# Reworking a minibinder against RidA, step by step

A threonine in a surface loop of the bacterial enamine deaminase RidA lies where two helices of a 94-residue minibinder meet the target, with leucines resting against it and hydrogen bonds reaching it from other side chains.

Target sequence: MKPESSMSTITRGDPANLANVRRTVYHHYIRVDNPGSLIFLSGQLSRDAEGKLVGPGDMVEQTRQCIRNMRSVLEAAGGTLEDIVSIVVYTTDVRQFKEIVSARTEFFTAKLPTSTIVEVNHLADPGLLIEFQAIAAL

Starting binder: GLTHADRLAILLVKTLLNQFRENGGEITEAEAQADAEDIMWWFEDYSDEKFEKAMDKLEEVLDEIAQSPDEDDRRYARLMRRLVREERRKRRQQ

In silico complex, binder last:
């Protein structure tokens, strides 16, 4: 067990002079002081352990699968989804924004990350609708 | 069974309650109002019928929290219930 003075301190903040539009989804910033470890996740796609596409044509199921994959990566690296401080989401259809965020709230309920969602023309393989990039701190 | 809208209503209240707890059981009126408006944003494209059913479920969850043994949870639930009811009224007048 590390001494108390070397433990991470994580502060989530939403400055009052900026629009506070989506506290159910994200925070404006997360400050990490004295992180023990930083975990950088490669982009997660809607593929199962055998590499097969999960949820063809289904943005919600693909979102769920990406997050399940992030959870697996984090568990292997010694973290949990609650340790995620930052996500960037790449999607082929940003008009499904609410569907994407709704599926995210099934996994992120208390410790919300910073968040960016942007539309891209294509992801790496046909049929992929969404990809999650994340950083965790513990 | 629970509809997708019901599950969403439950998750939104749970998320906001957890944030209130993480902030030491503190929230300003302005922050609570913003949260009530954020809830409305999730349901803004629902038909009036679907919206009212989702709000019924959301208020049901707040009513349950208002009976919590935790005083801070009760205070939060009563505040949010009042603000959500105000937003429901505003929508009904549109």
């Amino acid at each position: 067990m590390k001494p108390e003075s070397s433990m991470s301190t994580i502060t989530r903040g939403d400055p009052a002079n900026l629009a506070n539009v989506r506290r159910t989804v994200y925070h404006h910033y997360i400050r990490v002081d004295n992180p023990g470890s930083l975990i950088f996740l490669s982009g997660q796609l809607s593929r199962d352990a055998e590499g097969k596409l999960v949820g063809p044509g289904d943005m919600v199921e693909q979102t769920r699968q990406c997050i399940r994959n992030m959870r697996s990566v984090l568990e292997a690296a010694g973290g949990t989804l609650e340790d995620i401080v930052s996500i960037v989401v790449y999607t082929t259809d940003v008009r499904q924004f609410k569907e994407i965020v709704s599926a995210r709230t099934e996994f992120f309920t208390a410790k919300l990350p910073t968040s960016t969602i942007v539309e891209v023309n294509h992801l790496a393989d046909p049929g992929l609708l969404i990809e999650f990039q994340a950083i965790a701190a513990l | 069974g629970l509809t997708h809208a019901d599950r969403l209503a439950i998750l939104l209240v749970k998320t906001l309650l957890n944030q209130f707890r993480e902030n030491g059981g503190e929230i300003t009126e302005a922050e609570a109002q913003a949260d009530a408006e954020d809830i409305m944003w999730w349901f803004e494209d629902y038909s009036d019928e679907k919206f009212e059913k989702a709000m019924d479920k959301l208020e049901e969850v707040l009513d349950e929290i208002a009976q919590s043994p935790d005083e801070d949870d009760r205070r939060y639930a009563r505040l949010m219930r009042r603000l959500v009811r105000e937003e429901r009224r505003k929508r009904r007048q549109q």

That residue is Thr24, and it follows Arg22 and Arg23 in the loop. The rest of the site is mainly a target helix spanning Phe97 to Glu106 and a second loop, Phe108 to Leu112. All structures here are computed, and each effect is judged from the modelled interface rather than measured.

Each step changes the reference, meaning the best design so far, and is compared with it. The starting binder is the first reference.

## Step 1: L8I

Binder Leu8, in helix 1, only grazes target Ser102 and Thr105. Changing it to isoleucine leaves predicted binding about the same, so the reference stays. Ile8 just reaches Ser102, and with so little contact, the branching of the side chain probably matters little.

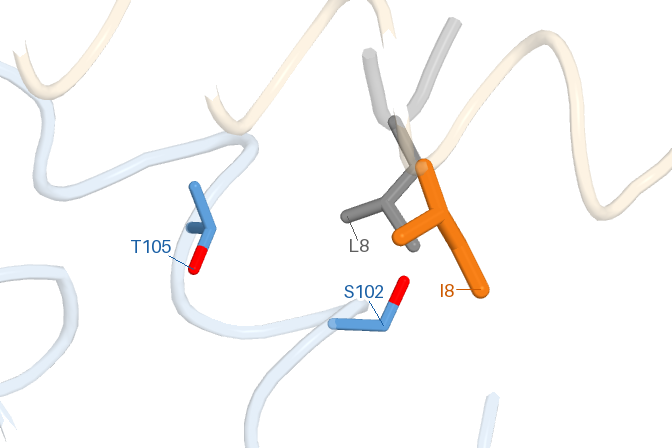
L8I beside target Ser102 and Thr105, with the old side chain in gray, the new one in orange and target residues in blue. Dashes in these pictures mark polar contacts in a single prediction; some don't hold up in repeat predictions, and the text doesn't count them.

## Step 2: D70S

Asp70 lies in a binder loop and has no consistent contact with RidA. Serine is predicted to neither boost nor diminish binding, and is not kept. It finds no steady partner either, so the lost charge seems irrelevant to the interface.

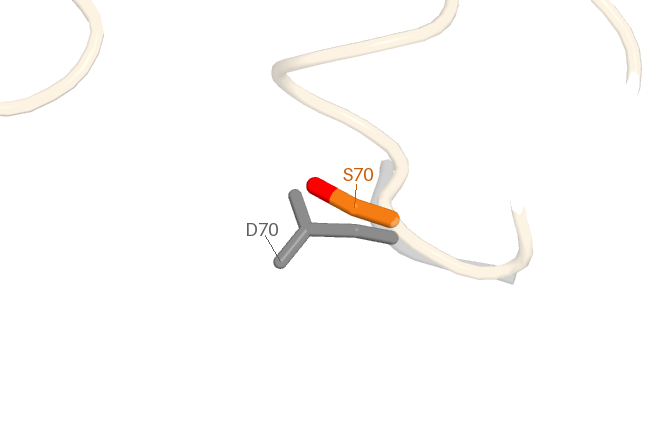
D70S, with no target residue near enough to be drawn.

## Step 3: E44D

Glu44, in a binder loop, forms a salt bridge with target Lys98. Shortening it to aspartate has no clear effect on predicted binding, and Glu44 stays. Asp44 makes the same bridge, perhaps because the flexible lysine can meet an acid of either length.

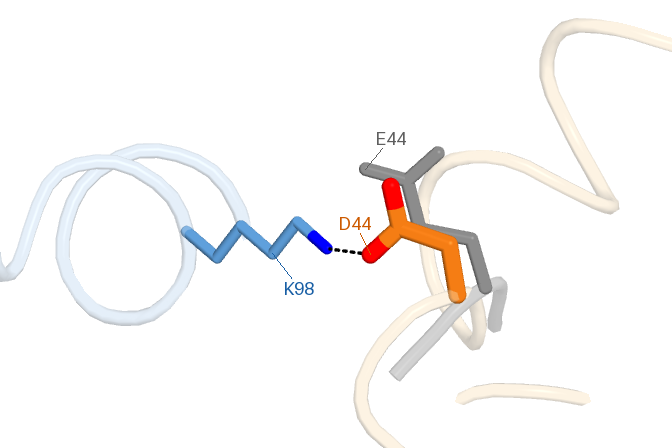
E44D next to target Lys98.

## Step 4: N18A

In helix 1, binder Asn18 rests against target Ala110. With alanine in its place, computed binding holds level and the reference is unchanged. Ala18 still touches Ala110, while binder Glu31 gains contact with target Arg23. The amide appears dispensable in this setting.

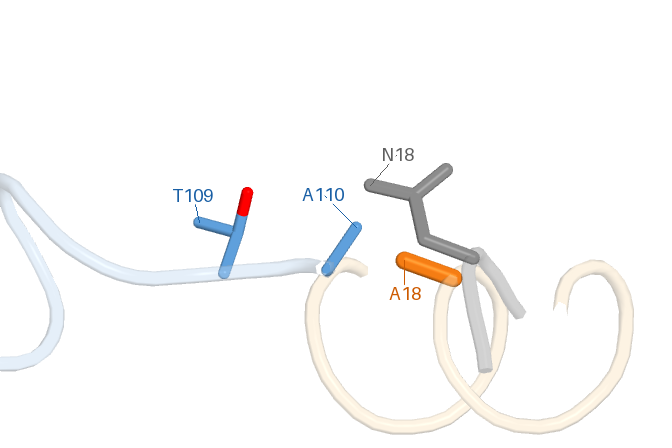
N18A with target Thr109 and Ala110.

## Step 5: L16R and D35I

Binder Leu16 in helix 1, which lies against target Thr24, becomes arginine. Asp35 in helix 2, salt-bridged to target Arg23, becomes isoleucine. The pair is predicted to diminish binding and is dropped.

The modelled placement of this binder is too uncertain for its contacts to be read. Removing an acid and adding a positive charge near an arginine-bearing loop is plausibly unfavorable, but neither change can be blamed alone.

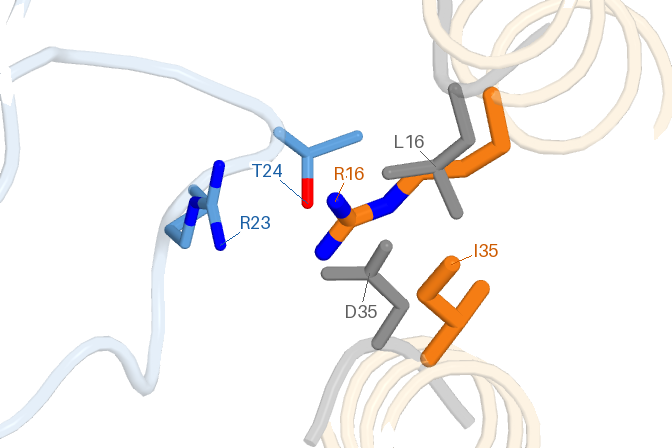
L16R and D35I with target Arg23 and Thr24.

## Step 6: D38E

Binder Asp38, in helix 2, leans on target Arg22, forms a salt bridge with it and hydrogen-bonds to Thr24. Glutamate, one methylene longer, is predicted to boost binding greatly, and this design becomes the reference.

Glu38 keeps those interactions, and also packs against Thr24 and hydrogen-bonds to its backbone. The extra reach probably lets one carboxylate serve both the arginine and the loop's main chain. Elsewhere, binder Glu22 now lies against target Lys111 and hydrogen-bonds to its backbone.

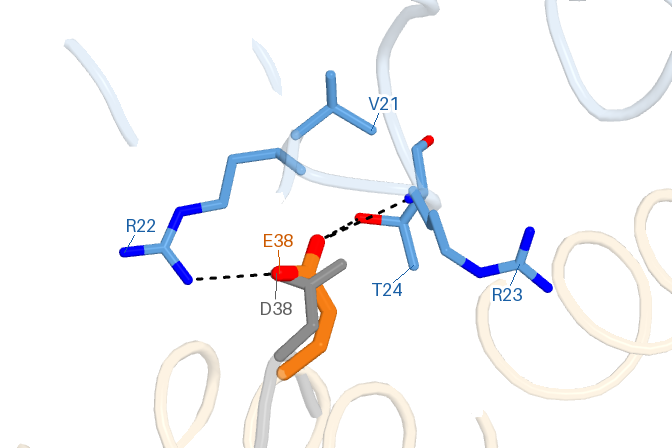
D38E along target Val21, Arg22, Arg23 and Thr24.

## Step 7: H4F and E22F

Two residues of binder helix 1 become phenylalanine: His4, which skims target Ser102, and Glu22, the partner of target Lys111. Predicted binding is sharply diminished, so neither change is kept.

Phe4 settles against Ser102 and Phe22 against Lys111, but the hydrogen bond to the lysine's backbone is gone. Binder Leu16, Gln19 and Asp35 also lose contacts with target Arg23. A nonpolar ring cannot replace the glutamate's polar interactions, which may explain the loss, though this step does not separate the two changes.

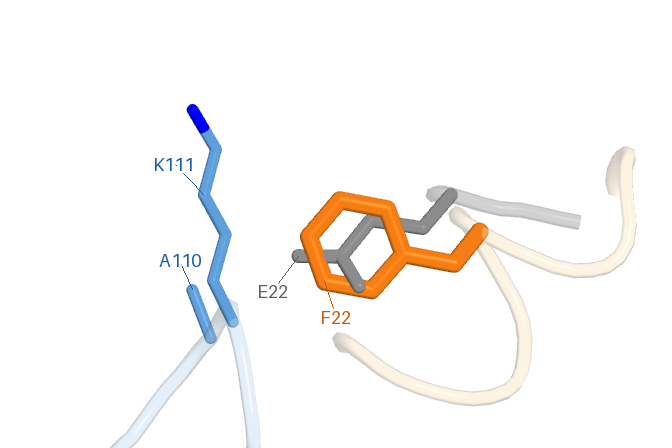
E22F near target Ala110 and Lys111.

## Step 8: L11R and Q19N

In binder helix 1, Leu11 becomes arginine and Gln19 becomes asparagine. Leu11 sits against target Thr105 and Glu106, while Gln19 hydrogen-bonds to target His27 and the backbone of Arg23. Together the changes are predicted to boost binding, and both enter the reference.

Arg11 preserves the packing and adds hydrogen bonds to the side chain and backbone of Thr105. Asn19 keeps the Arg23 bond but gives up His27, and binder Trp42 gains contact with target Lys98. Arginine's long stem and polar tip may suit this polar patch, but the credit belongs to the pair.

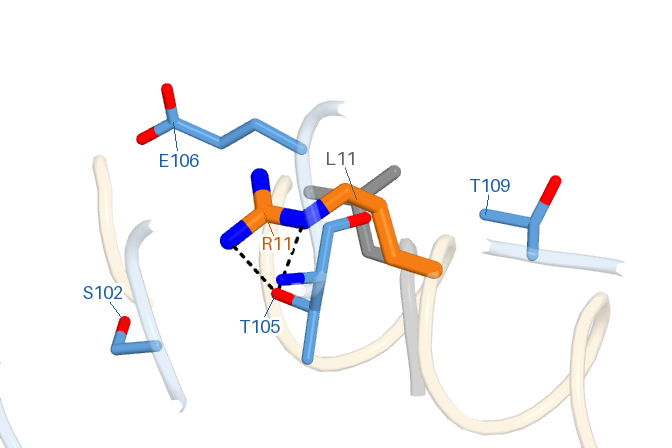
L11R among target Ser102, Thr105, Glu106 and Thr109.

## Step 9: H4S

Binder His4, in faint contact with target Ser102, now changes alone, to serine. Binding is predicted to be essentially unaffected, and the histidine remains. Ser4 has no lasting target contact, which suggests that this end of helix 1 contributes little.

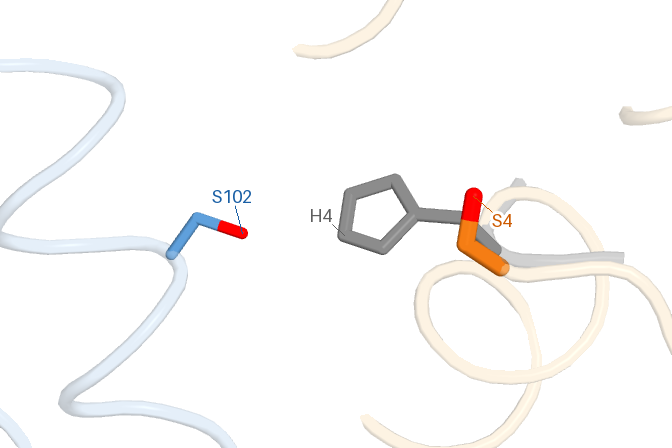
H4S beside target Ser102.

## Step 10: E31R

Glu31, in binder helix 2, brushes target Arg23. Reversing its charge with arginine makes little difference to predicted binding, so the reference stands.

Arg31 hydrogen-bonds to target Asn20 and the backbone of Asp14, and lies against Arg23. However, this brings two positive charges together, and binder Glu38 loses a hydrogen bond to the Arg23 backbone. The gains and costs may cancel, so new contacts need not mean a better design.

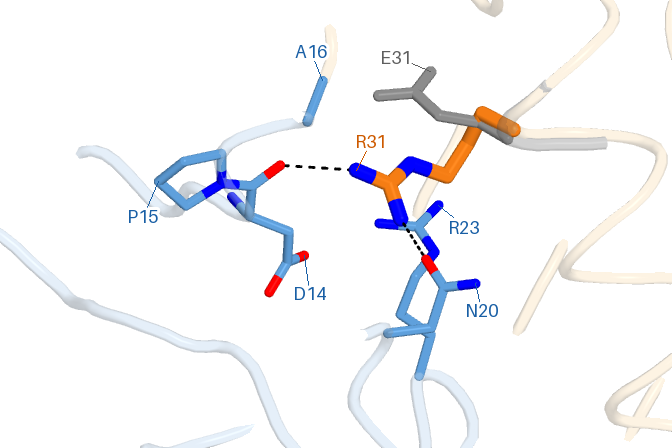
E31R with target Asp14, Pro15, Ala16, Asn20 and Arg23.

## Step 11: H4N

Asparagine replaces binder His4, at the fringe of the site by target Ser102. The prediction shows neither a boost nor a drop in binding, and the change is set aside. Like serine, Asn4 makes no steady contact, consistent with a peripheral position.

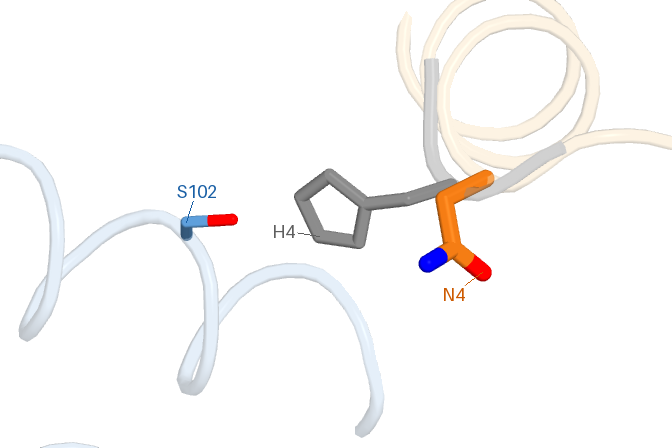
H4N beside target Ser102.

## Step 12: T15I

Binder Thr15, in helix 1, nestles among target Thr24, Thr109 and Leu112. A change to isoleucine is predicted to boost binding, giving a new reference.

Ile15 keeps these neighbors and also reaches Thr105. It is beta-branched like threonine but larger and nonpolar, so it probably fills the space between the target's loops better. Binder Ala34 gains contact with target Arg23, while Arg11 loses its packing and backbone hydrogen bond with Thr105.

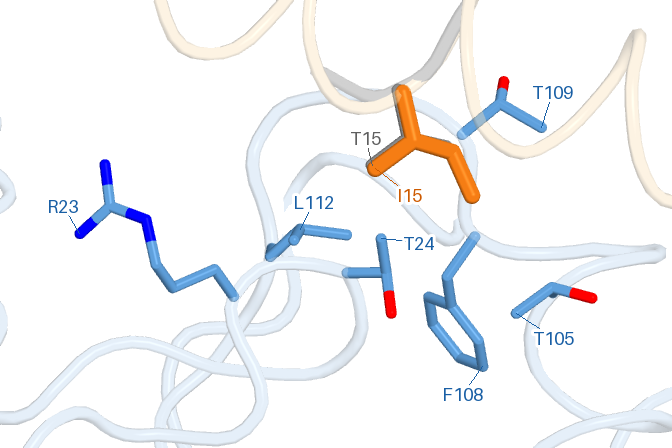
T15I among target Thr24, Thr105, Thr109 and Leu112.

## Step 13: I15Y

Binder Ile15, touching target Thr24, Thr105, Thr109 and Leu112, becomes tyrosine. This is predicted to diminish binding severely, and the reference keeps isoleucine.

Tyr15 holds on to only Thr24 and Leu112. Binder Lys14 and Asn18 lose contacts with target Thr109, and Leu16 with Arg23. New contacts from binder His4, Arg11 and Trp42 do not make up the difference. The ring is likely too bulky for this space and shifts helix 1.

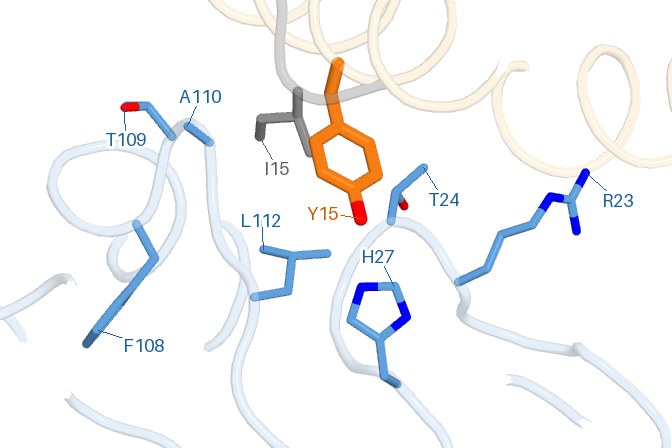
I15Y among target Thr24, His27, Thr109 and Leu112.

## Step 14: L12Y and E38R

Binder Leu12 in helix 1, resting on target Thr24, becomes tyrosine. Glu38 in helix 2, salt-bridged to target Arg22 and hydrogen-bonded to Arg23 and Thr24, becomes arginine. Computed binding is greatly diminished, and both changes are discarded.

Tyr12 touches Thr105 instead of Thr24. Arg38 lies against target Val21 and Arg22 and bonds to the Val21 backbone, but the salt bridge and earlier hydrogen bonds vanish. Binder Trp41 also loses Arg22. Charge reversal beside the target's arginines is a likely cause, although the tyrosine may contribute.

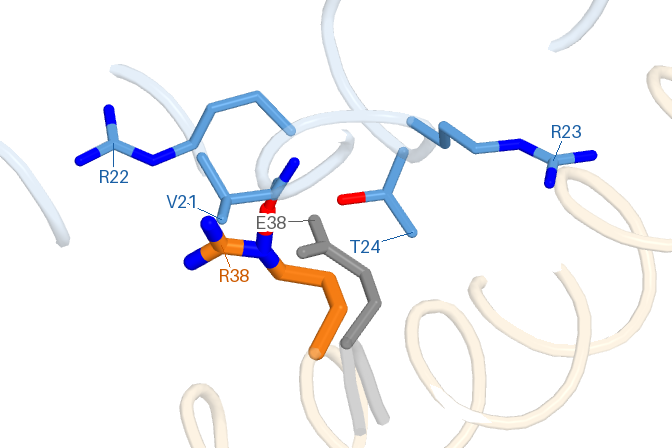
E38R along target Val21, Arg22, Arg23 and Thr24.

## Step 15: K14E

Lys14, in binder helix 1, lies against target Thr109. Swapping it for glutamate leaves expected binding about where it is, so lysine stays. Glu14 makes the same contact, suggesting that the side chain's carbon stem matters more here than its charge.

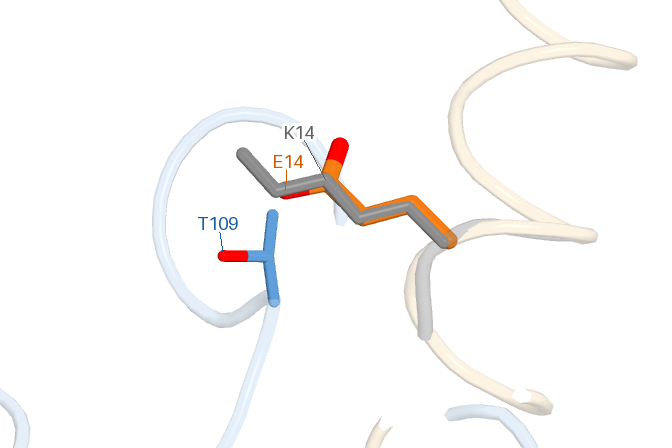
K14E next to target Thr109.

## Step 16: E22K

Binder Glu22, in helix 1, touches target Lys111 and hydrogen-bonds to its backbone. Lysine at this position is predicted to diminish binding markedly and is not adopted.

Lys22 still touches Lys111 but loses the hydrogen bond, and binder Lys14 parts from target Thr109. Neither lysine nor the phenylalanine of step 7 offers a side-chain hydrogen-bond acceptor, which may be their shared weakness. Like charges could add to the cost here.

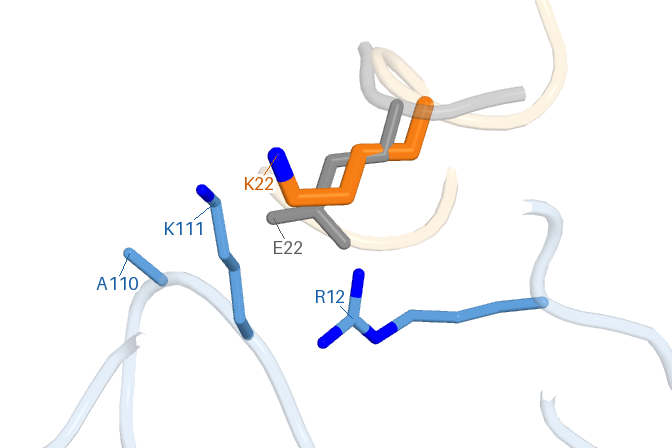
E22K with target Arg12, Ala110 and Lys111.

## The design with L11R, T15I, Q19N and D38E

The best design is the reference from step 12. Its four changes together are predicted to boost binding greatly over the start, and its interface is modelled with confidence.

Final binder: GLTHADRLAIRLVKILLNNFRENGGEITEAEAQADAEEIMWWFEDYSDEKFEKAMDKLEEVLDEIAQSPDEDDRRYARLMRRLVREERRKRRQQ

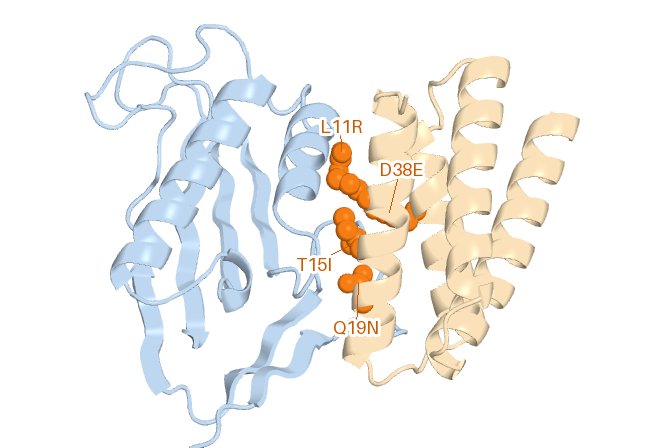
The final complex, with RidA in pale blue, the binder in pale orange and side chains that differ from the start as orange spheres.

## What RidA wants from a binder

The predictions favor an acid at each of the two target loops, long enough to reach the backbone. Binder Glu38 pairs with target Arg22 and hydrogen-bonds to Arg23 and Thr24, doing far better than aspartate, while binder Glu22 engages the backbone of Lys111. Between the loops, position 15 favors a medium-sized nonpolar side chain, with isoleucine ahead of both threonine and tyrosine.

Around these, binder Leu12 and Leu16 cover target Thr24, and Asp35 pairs with Arg23. Binder Arg11 and Asn19, favored as a pair, hydrogen-bond to target Thr105 and the Arg23 backbone respectively. Binder Trp41 and Trp42 lie along the target helix, though no step tests them. Positions 4, 8, 14, 18, 31, 44 and 70 tolerate the single changes tried, without gain.

The predictions argue against a bulky ring at position 15 and against replacing the acid at position 22. From paired changes only, they also disfavor giving up the acids at 35 and 38 or the leucines over Thr24.